# Reading a minibinder's interface with a bacterial deaminase-reductase domain protein

The target is a bacterial bifunctional deaminase-reductase C-terminal domain-containing protein, or possibly one domain of it: MRKVVLNLAVSLDGFIEGPNGEYDWCLTDQDYGMAEFFTTTDTIFIGRKSYEMVAGMEDEYFPAIQKIYVFSDTLSPVAHEKVEVVTKDSFDNEVKAILNSEGANIWMFGGASLISAFIERKMISQMILSVHPVILGGGKPLFQNITSKVDLLLVDTKTYDTGLVQLNYVLKPEFDHALFDTTL

The starting design is a 64-residue minibinder: MEDSPEDKLLKAVFLDVDDDDPMEDKAKEALKDPEIREEVKKEAGKTGAFNLNGFHAVVYDIIN

Structure prediction before any mutation:
Amino acid sequence: MRKVVLNLAVSLDGFIEGPNGEYDWCLTDQDYGMAEFFTTTDTIFIGRKSYEMVAGMEDEYFPAIQKIYVFSDTLSPVAHEKVEVVTKDSFDNEVKAILNSEGANIWMFGGASLISAFIERKMISQMILSVHPVILGGGKPLFQNITSKVDLLLVDTKTYDTGLVQLNYVLKPEFDHALFDTTL
Amino acid sequence: MEDSPEDKLLKAVFLDVDDDDPMEDKAKEALKDPEIREEVKKEAGKTGAFNLNGFHAVVYDIIN
Repeated sequence: MRKVVLNLAVSLDGFIEGPNGEYDWCLTDQDYGMAEFFTTTDTIFIGRKSYEMVAGMEDEYFPAIQKIYVFSDTLSPVAHEKVEVVTKDSFDNEVKAILNSEGANIWMFGGASLISAFIERKMISQMILSVHPVILGGGKPLFQNITSKVDLLLVDTKTYDTGLVQLNYVLKPEFDHALFDTTL
Repeated sequence: MEDSPEDKLLKAVFLDVDDDDPMEDKAKEALKDPEIREEVKKEAGKTGAFNLNGFHAVVYDIIN
């Protein structure tokens, strides 16, 4: 079954955006492993709002990506060959089919609500968190609306001379019968 | 019948009520301009900063 991988910058205190929408704290002086990430990743899961920021530039922004799945009931079908819209009614069937198909890893791009929905359904396999050496004191939390503890297993770390610490977590495996339901 | 917490969260995603974010609104408005879209491509391409935060960081720098 394909892995769904989160890959995000986060402040030390758990925010992905500052309290006034600031992103000046995100280090962009090097790629921090994104080139390597793309060697194992060929598909994007993305929410409508995040997709609308990249619409029309998909090939230019994501040349290594073969397929983009946009989760929305309100977005009209997109003419781009790589882009498919997944509706709520089709969500369970399409996500099961995608996870059981041939392919590389799936990038959970965001936004925060889509991430939370996948965490609550136990559909996130791995988290690559680039912890920045900053305390924002507020803003948009990475983890919202999480109703129960999620245990993580640390499988790698990398420190950078900029003070960025990259943490690679897998979510502890739990047999999610909804994902492995063999009602073939 | 009441929806589970998972179902409520998923509904919010599909109805586009998930995030209220002023920076996202500013970015979407700015990206209507094709020159800004090309500048974002150039700046993001220099470092490969194409994850969600990296993309927003580039847009933030261009519009501020």

The binder spreads four helices across a broad site. Helix 1 lays Leu10 and Phe14 against target Phe91, while helix 2 runs past target Lys49, Glu52 and Met53. Helix 3 and the following loop meet target Tyr61, and helix 4 reaches target Leu8, Ala9, Tyr23 and Phe109.

All structures and binding outcomes here come from computation, and none has been measured. Each variant is built on the best design so far, the incumbent, and compared with it. Mutations always refer to the binder.

## Around target Met53, Tyr61 and Phe109

The model says L31F leaves the interface about as strong as before. Binder Leu31, in helix 2, rests against target Met53, and the larger phenylalanine also reaches target Met57. Flexible methionines are good partners for a ring, but the salt bridges from binder Asp7 to target Arg121 and from binder Lys28 to target Glu52 disappear. The gains and losses may cancel, and the starting design remains the incumbent.

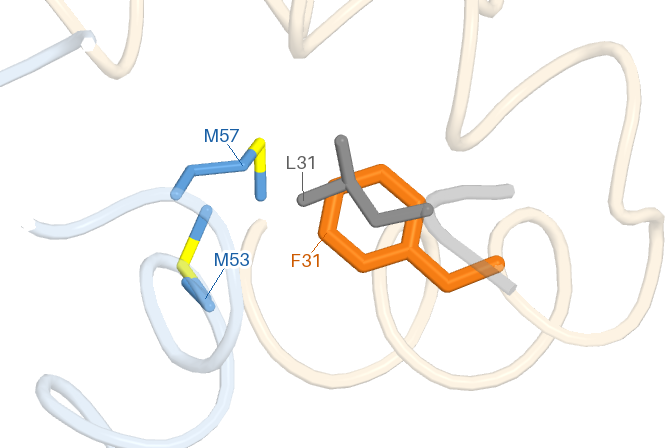
L31F beside target Met53 and Met57, with the old side chain in gray, the new one in orange and target residues in blue. Only one of the repeated predictions is pictured each time, with dashes for its possible hydrogen bonds; the text goes by what most predictions agree on, which may be fewer bonds.

The K41A and F50V variant brings no predicted gain and no predicted loss. In helix 3, alanine at 41 keeps the lysine's contact with target Tyr61 but gives up target Met57 and Glu60. In the following loop, binder Phe50 lies against target Tyr61 and Phe62, whereas valine meets target Phe38. Trading among aromatic neighbours may preserve enough nonpolar contact. Neither mutation is kept.

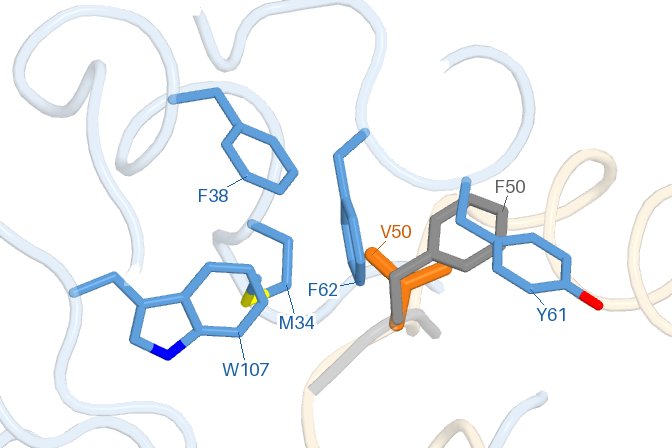
F50V with target Met34, Phe38, Tyr61, Phe62 and Trp107.

Here's what K41A alone does to this binder: it keeps predicted affinity about the same. Alanine again touches only target Tyr61, and binder Asn51 loses its hydrogen bond to the backbone of target Asn7. Cutting a side chain back to a methyl group shows how much the rest of it matters, and the lysine's extra reach appears to add little here. Binder Lys41 stays.

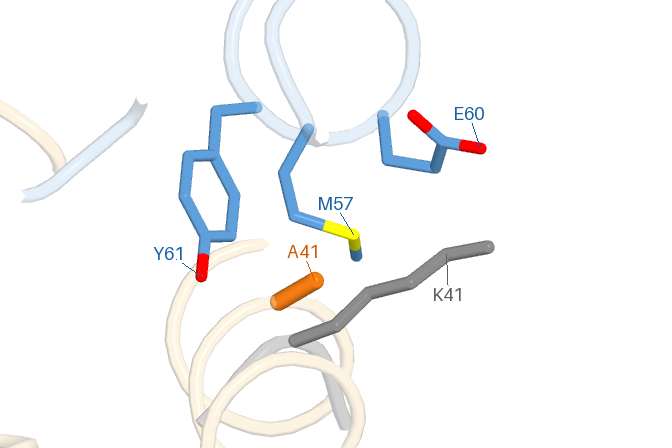
K41A with target Met57, Glu60 and Tyr61.

Basically, L52M moves predicted binding neither up nor down. At the start of helix 4, leucine and methionine both sit against target Leu8 and Phe109. The two are nonpolar and similar in volume, so this spot seems to accept either a branched or an unbranched chain. The incumbent keeps Leu52.

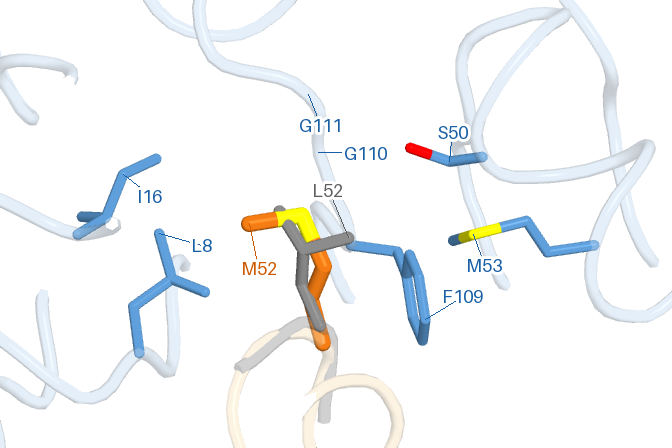
L52M among target residues including Leu8, Ile16, Met53 and Phe109.

In summary, for H56L the predicted direction of binding is upward. Binder position 56, in helix 4, touches target Tyr23 and Met53 before and after the mutation. An aromatic ring and a thioether probably suit leucine better than histidine, whose polar nitrogens are costly to remove from water. Nearby, binder Glu24 shifts its packing from target Lys49 to Met53. H56L is carried forward in a new incumbent.

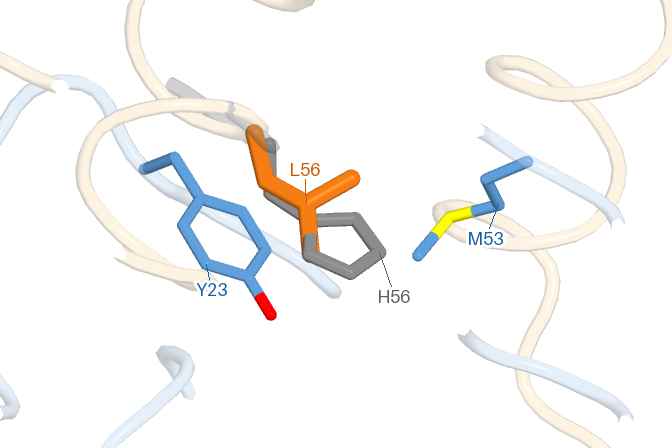
H56L with target Tyr23 and Met53.

## The faces of binder helices 2 and 4, and their neighbours

The model says K28L greatly strengthens the interface. Binder Lys28, in helix 2, forms a salt bridge with target Glu52. Leucine gives that up and settles against target Lys49, Glu52 and Met53, while binder Asp19 gains a salt bridge with target Arg48.

Even charged residues have nonpolar stems, and covering those stems along with a methionine is plausibly worth more than the original ion pair. Removing a positive charge near target Lys49 may help too. K28L joins H56L in the incumbent.

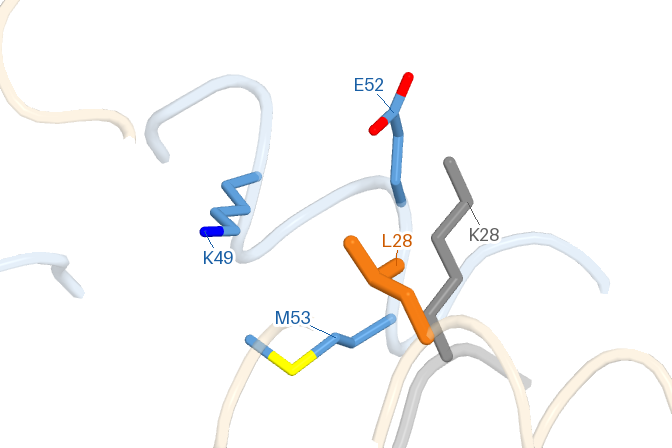
K28L with target Lys49, Glu52 and Met53.

The N53V variant is a keeper, predicted to bind the target better. Binder Asn53, in helix 4, hydrogen-bonds to the backbone of target Ala9 and Ile16. Valine cannot make those bonds, but it nestles among target Leu8, Ala9, Ile16, Tyr23, Trp25 and Cys26. In such a largely nonpolar pocket, the amide's bonds may not repay the cost of shedding its water. The incumbent now carries K28L, N53V and H56L.

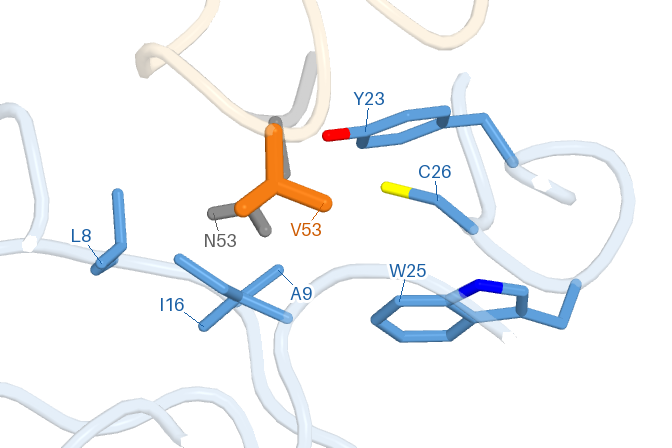
N53V among target Leu8, Ala9, Ile16, Tyr23, Trp25 and Cys26.

Here's what L56H does to this binder: it lowers predicted affinity. The restored histidine still meets target Tyr23 and Met53, although binder Glu24 loses its contact with that methionine. This reversal agrees with the earlier comparison, so the preference for leucine holds with binder Leu28 and Val53 in place. The incumbent keeps Leu56.

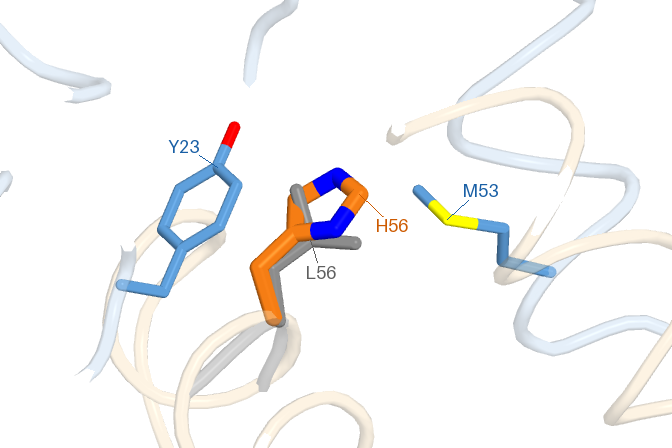
L56H with target Tyr23 and Met53.

Basically, T47R together with L56H pushes predicted binding downward. At the end of helix 3, binder Thr47 touches target Gln30 and Asp31, whereas arginine lies against target Thr28 and hydrogen-bonds to it. Binder His56 again faces target Tyr23 and Met53. Since L56H is unfavourable alone, it could account for the decline, which leaves the arginine's own effect unresolved. Neither mutation is adopted from this variant.

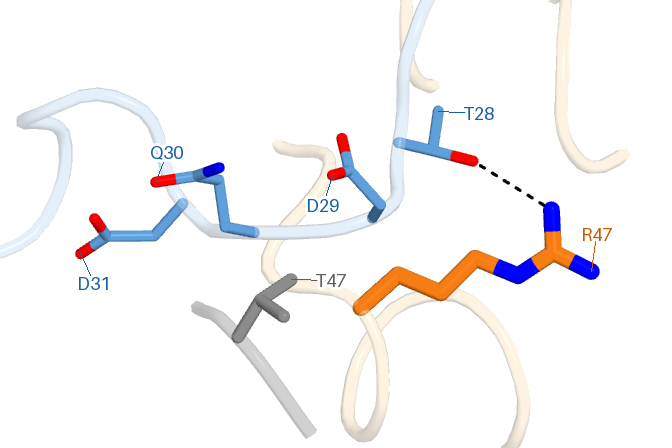
T47R with target Thr28, Asp29, Gln30 and Asp31.

## In and around the binder's loop into helix 4

For N51Y, the direction of computed binding is downward. Binder Asn51, in the loop just before helix 4, touches target Leu8, and tyrosine adds target Ala9. The neighbouring contacts rearrange, with binder Phe50 taking over target Phe38 and Tyr61 from binder Ala49. The ring may be too bulky to fit without disturbing the loop, though the contacts alone do not establish that. The incumbent stands.

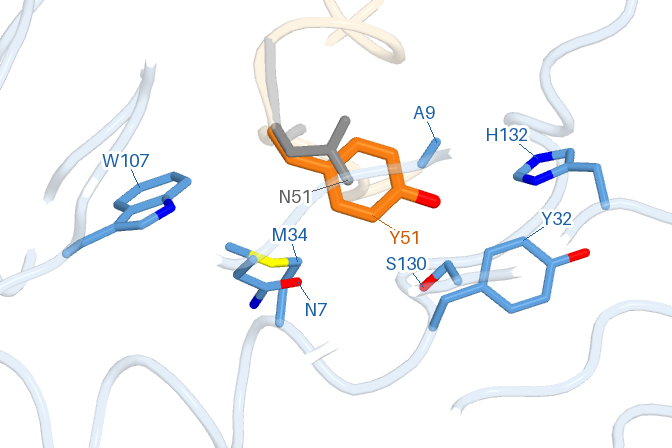
N51Y among target residues including Asn7, Ala9, Tyr32, Met34 and Trp107.

The model says A49I leaves the strength of the interface essentially intact. In the same loop, isoleucine keeps the alanine's contacts with target Phe38 and Tyr61 and extends to target Pro63. There appears to be room for a larger nonpolar group, but filling it brings no clear benefit. Binder Ala49 is retained.

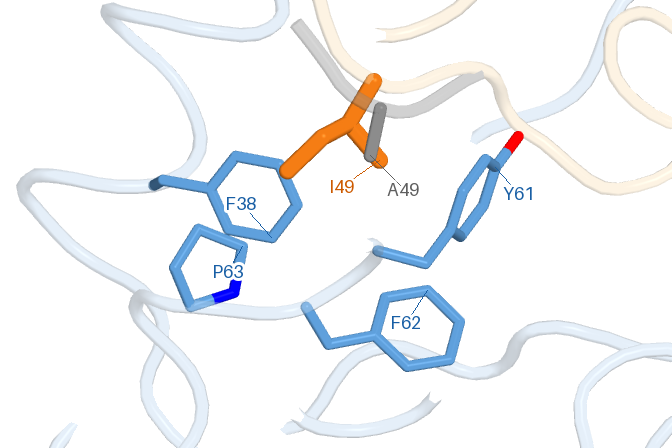
A49I with target Phe38, Tyr61, Phe62 and Pro63.

The V53T variant is one to drop, as it is expected to bind the target worse. Threonine has nearly the shape of valine, with a hydroxyl replacing a methyl group. It hydrogen-bonds to the backbone of target Ala9 but loses target Ile16, Trp25 and Cys26, and binder Glu24 loses salt bridges with target Lys49 and Lys140. Both asparagine and threonine bond to the backbone here and both trail valine, suggesting that nonpolar filling matters more. Binder Val53 stays.

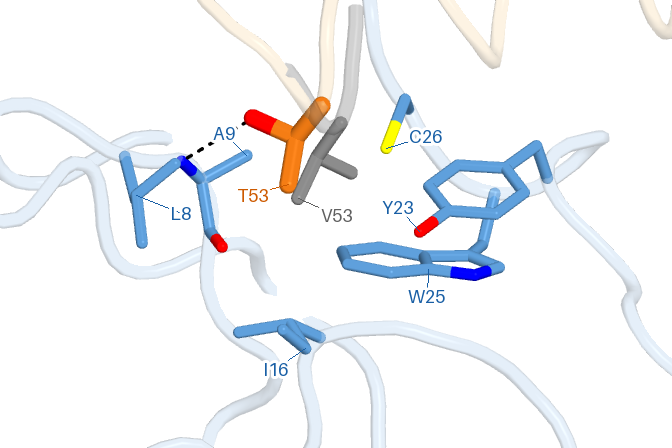
V53T among target Leu8, Ala9, Ile16, Tyr23, Trp25 and Cys26.

Here's what A27M and G45I do together: they keep modelled affinity roughly unchanged. Neither original residue has a lasting contact with the target. Methionine in helix 2 now reaches target Tyr23 and Met53, and isoleucine in helix 3 reaches target Glu60. Meanwhile, binder Ala49 moves from target Phe38 and Tyr61 to Thr28. The mutations could each be neutral or could offset one another, and the incumbent is unchanged.

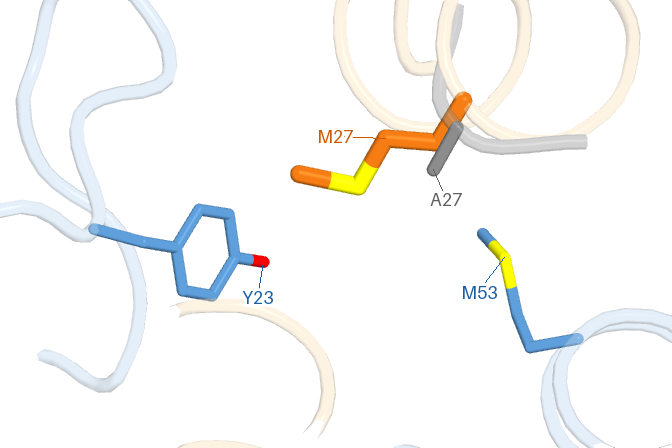
A27M with target Tyr23 and Met53.

Basically, N51D leaves predicted binding where it is. Aspartate preserves this loop position's contact with target Leu8 and adds a hydrogen bond to the backbone of target Ala9. The cost of partly burying a charge might cancel that addition. Taken with N51Y, the result suggests that size matters more than charge here. The incumbent keeps Asn51.

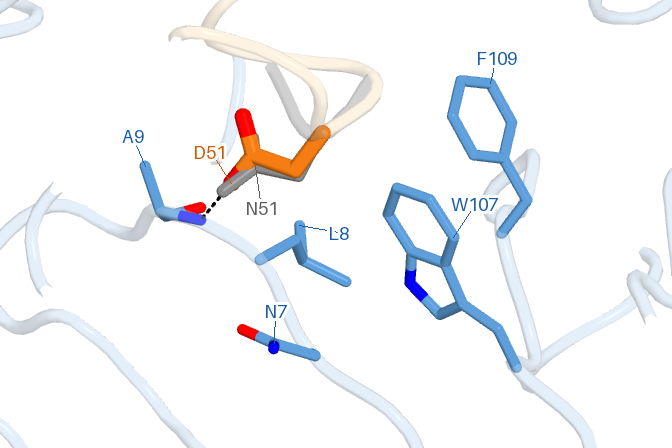
N51D with target Asn7, Leu8, Ala9, Trp107 and Phe109.

## Along the binder's helices

In summary, for L28W with A44L the predicted direction of binding is downward. Tryptophan in helix 2 holds on to target Glu52 and Met53 but loses the leucine's contact with target Lys49. In helix 3, position 44 touches target Tyr61 as either alanine or leucine. The broad, rigid indole may fit its patch poorly, or the added bulk at 44 may be unwelcome. Neither mutation is tested alone, so the cause stays open, and both are discarded.

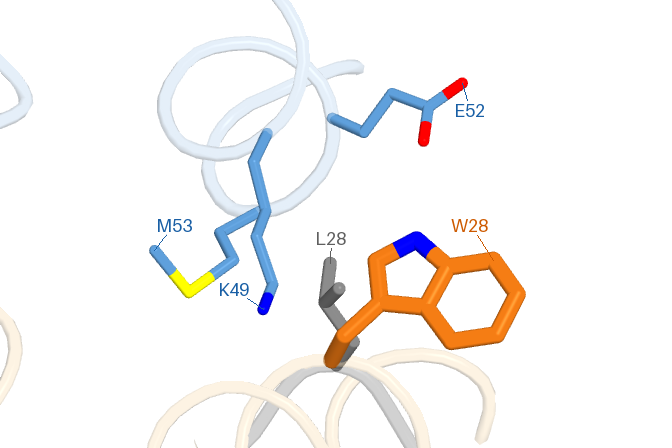
L28W with target Lys49, Glu52 and Met53.

The model says G45I with T47R strengthens the interface. Both lie in helix 3. Isoleucine rests on target Glu60 and Tyr61, where glycine has no consistent partner, and arginine exchanges the threonine's contacts with target Gln30 and Asp31 for packing and a hydrogen bond with target Thr28. Binder Arg37 also gains hydrogen bonds to the backbone of target Glu52 and Met53.

Replacing a flexible glycine may steady the helix while the longer side chains help seat it. Each mutation has appeared with another partner without a gain, and neither has been isolated, so the credit belongs to the pair. Both enter the incumbent.

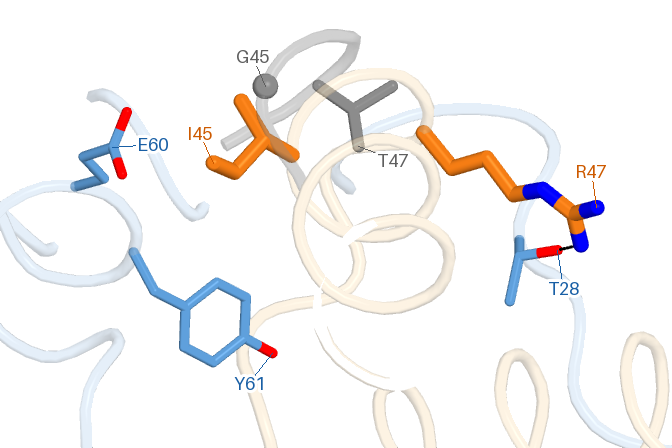
G45I and T47R with target Thr28, Glu60 and Tyr61, with the old binder superimposed on the new pose.

The V58H variant is set aside, with weaker predicted binding. Binder Val58, in helix 4, only grazes target Thr28, and histidine finds no regular partner, so direct contacts explain little. Elsewhere, binder Arg37 loses its hydrogen bonds to the backbone of target Glu52 and Met53, and binder Lys41 loses a salt bridge with target Glu60. The mutation may therefore act indirectly, by altering how helix 3 sits. Binder Val58 stays.

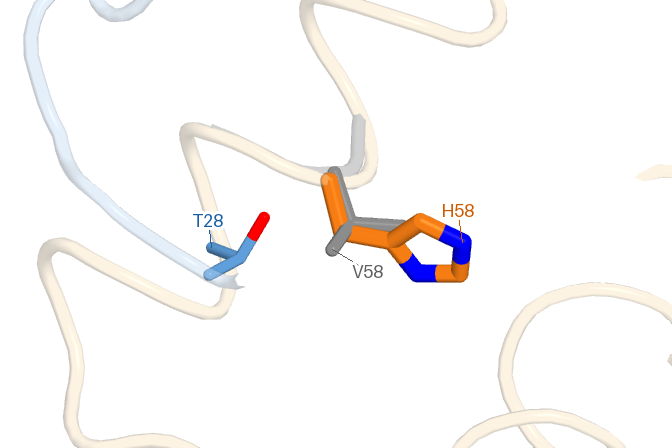
V58H with target Thr28.

Here's what L10M does to this binder: it leaves computed affinity about level. In helix 1, methionine keeps the leucine's contact with target Phe91 and swaps target Arg121 for Lys88. The salt bridge to target Arg121 passes from binder Asp7 to binder Glu6. These look like exchanges of similar value, and the incumbent keeps Leu10.

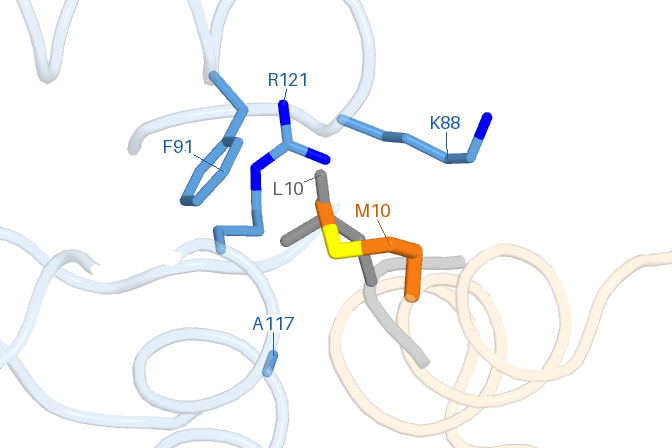
L10M with target Lys88, Phe91, Ala117 and Arg121.

## The whole interface

The best design overall carries K28L, G45I, T47R, N53V and H56L: MEDSPEDKLLKAVFLDVDDDDPMEDKALEALKDPEIREEVKKEAIKRGAFNLVGFLAVVYDIIN

It is predicted to bind far better than the starting design, and its interface is modelled with confidence.

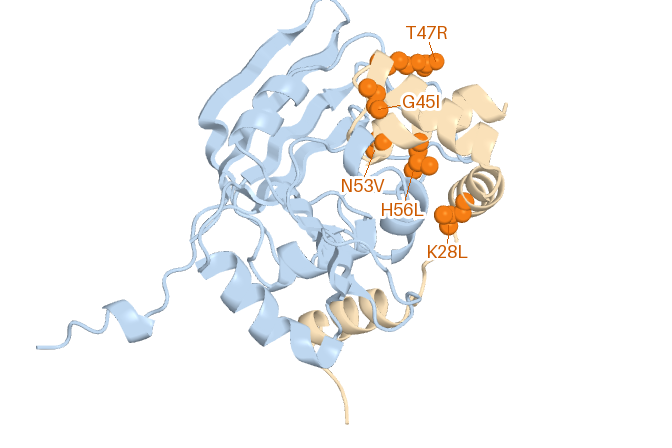
The final complex, with the target in pale blue, the binder in pale orange and side chains that differ from the start as orange spheres.

The predictions favour aliphatic side chains of moderate size at the heart of this interface. Binder Leu28 covers target Lys49, Glu52 and Met53, binder Leu56 meets target Tyr23 and Met53, and binder Val53 fills the pocket lined by target Ala9, Ile16, Tyr23, Trp25 and Cys26. On helix 3, they favour Ile45 and Arg47 together, offering a nonpolar group to target Glu60 and Tyr61 and a long hydrogen-bond donor to target Thr28.

Around these positions, binder Phe14 lies against target Phe71 and Phe91, binder Phe55 against target Met53 and Tyr61, and binder Tyr60 against target Tyr23. Acidic binder residues pair with target Arg48, Lys49, Arg121 and Lys140. These aromatic and acidic positions are never mutated, so their individual worth is untested.

The predictions argue against polar side chains at binder positions 53 and 56, lysine at 28, tyrosine at 51 and histidine at 58, and against combining Trp28 with Leu44. Extra bulk at 31 or 49 earns no clear gain. Above all, they favour a binder that meets this target's nonpolar patches with well-fitting nonpolar side chains, even at the price of a salt bridge or a hydrogen bond.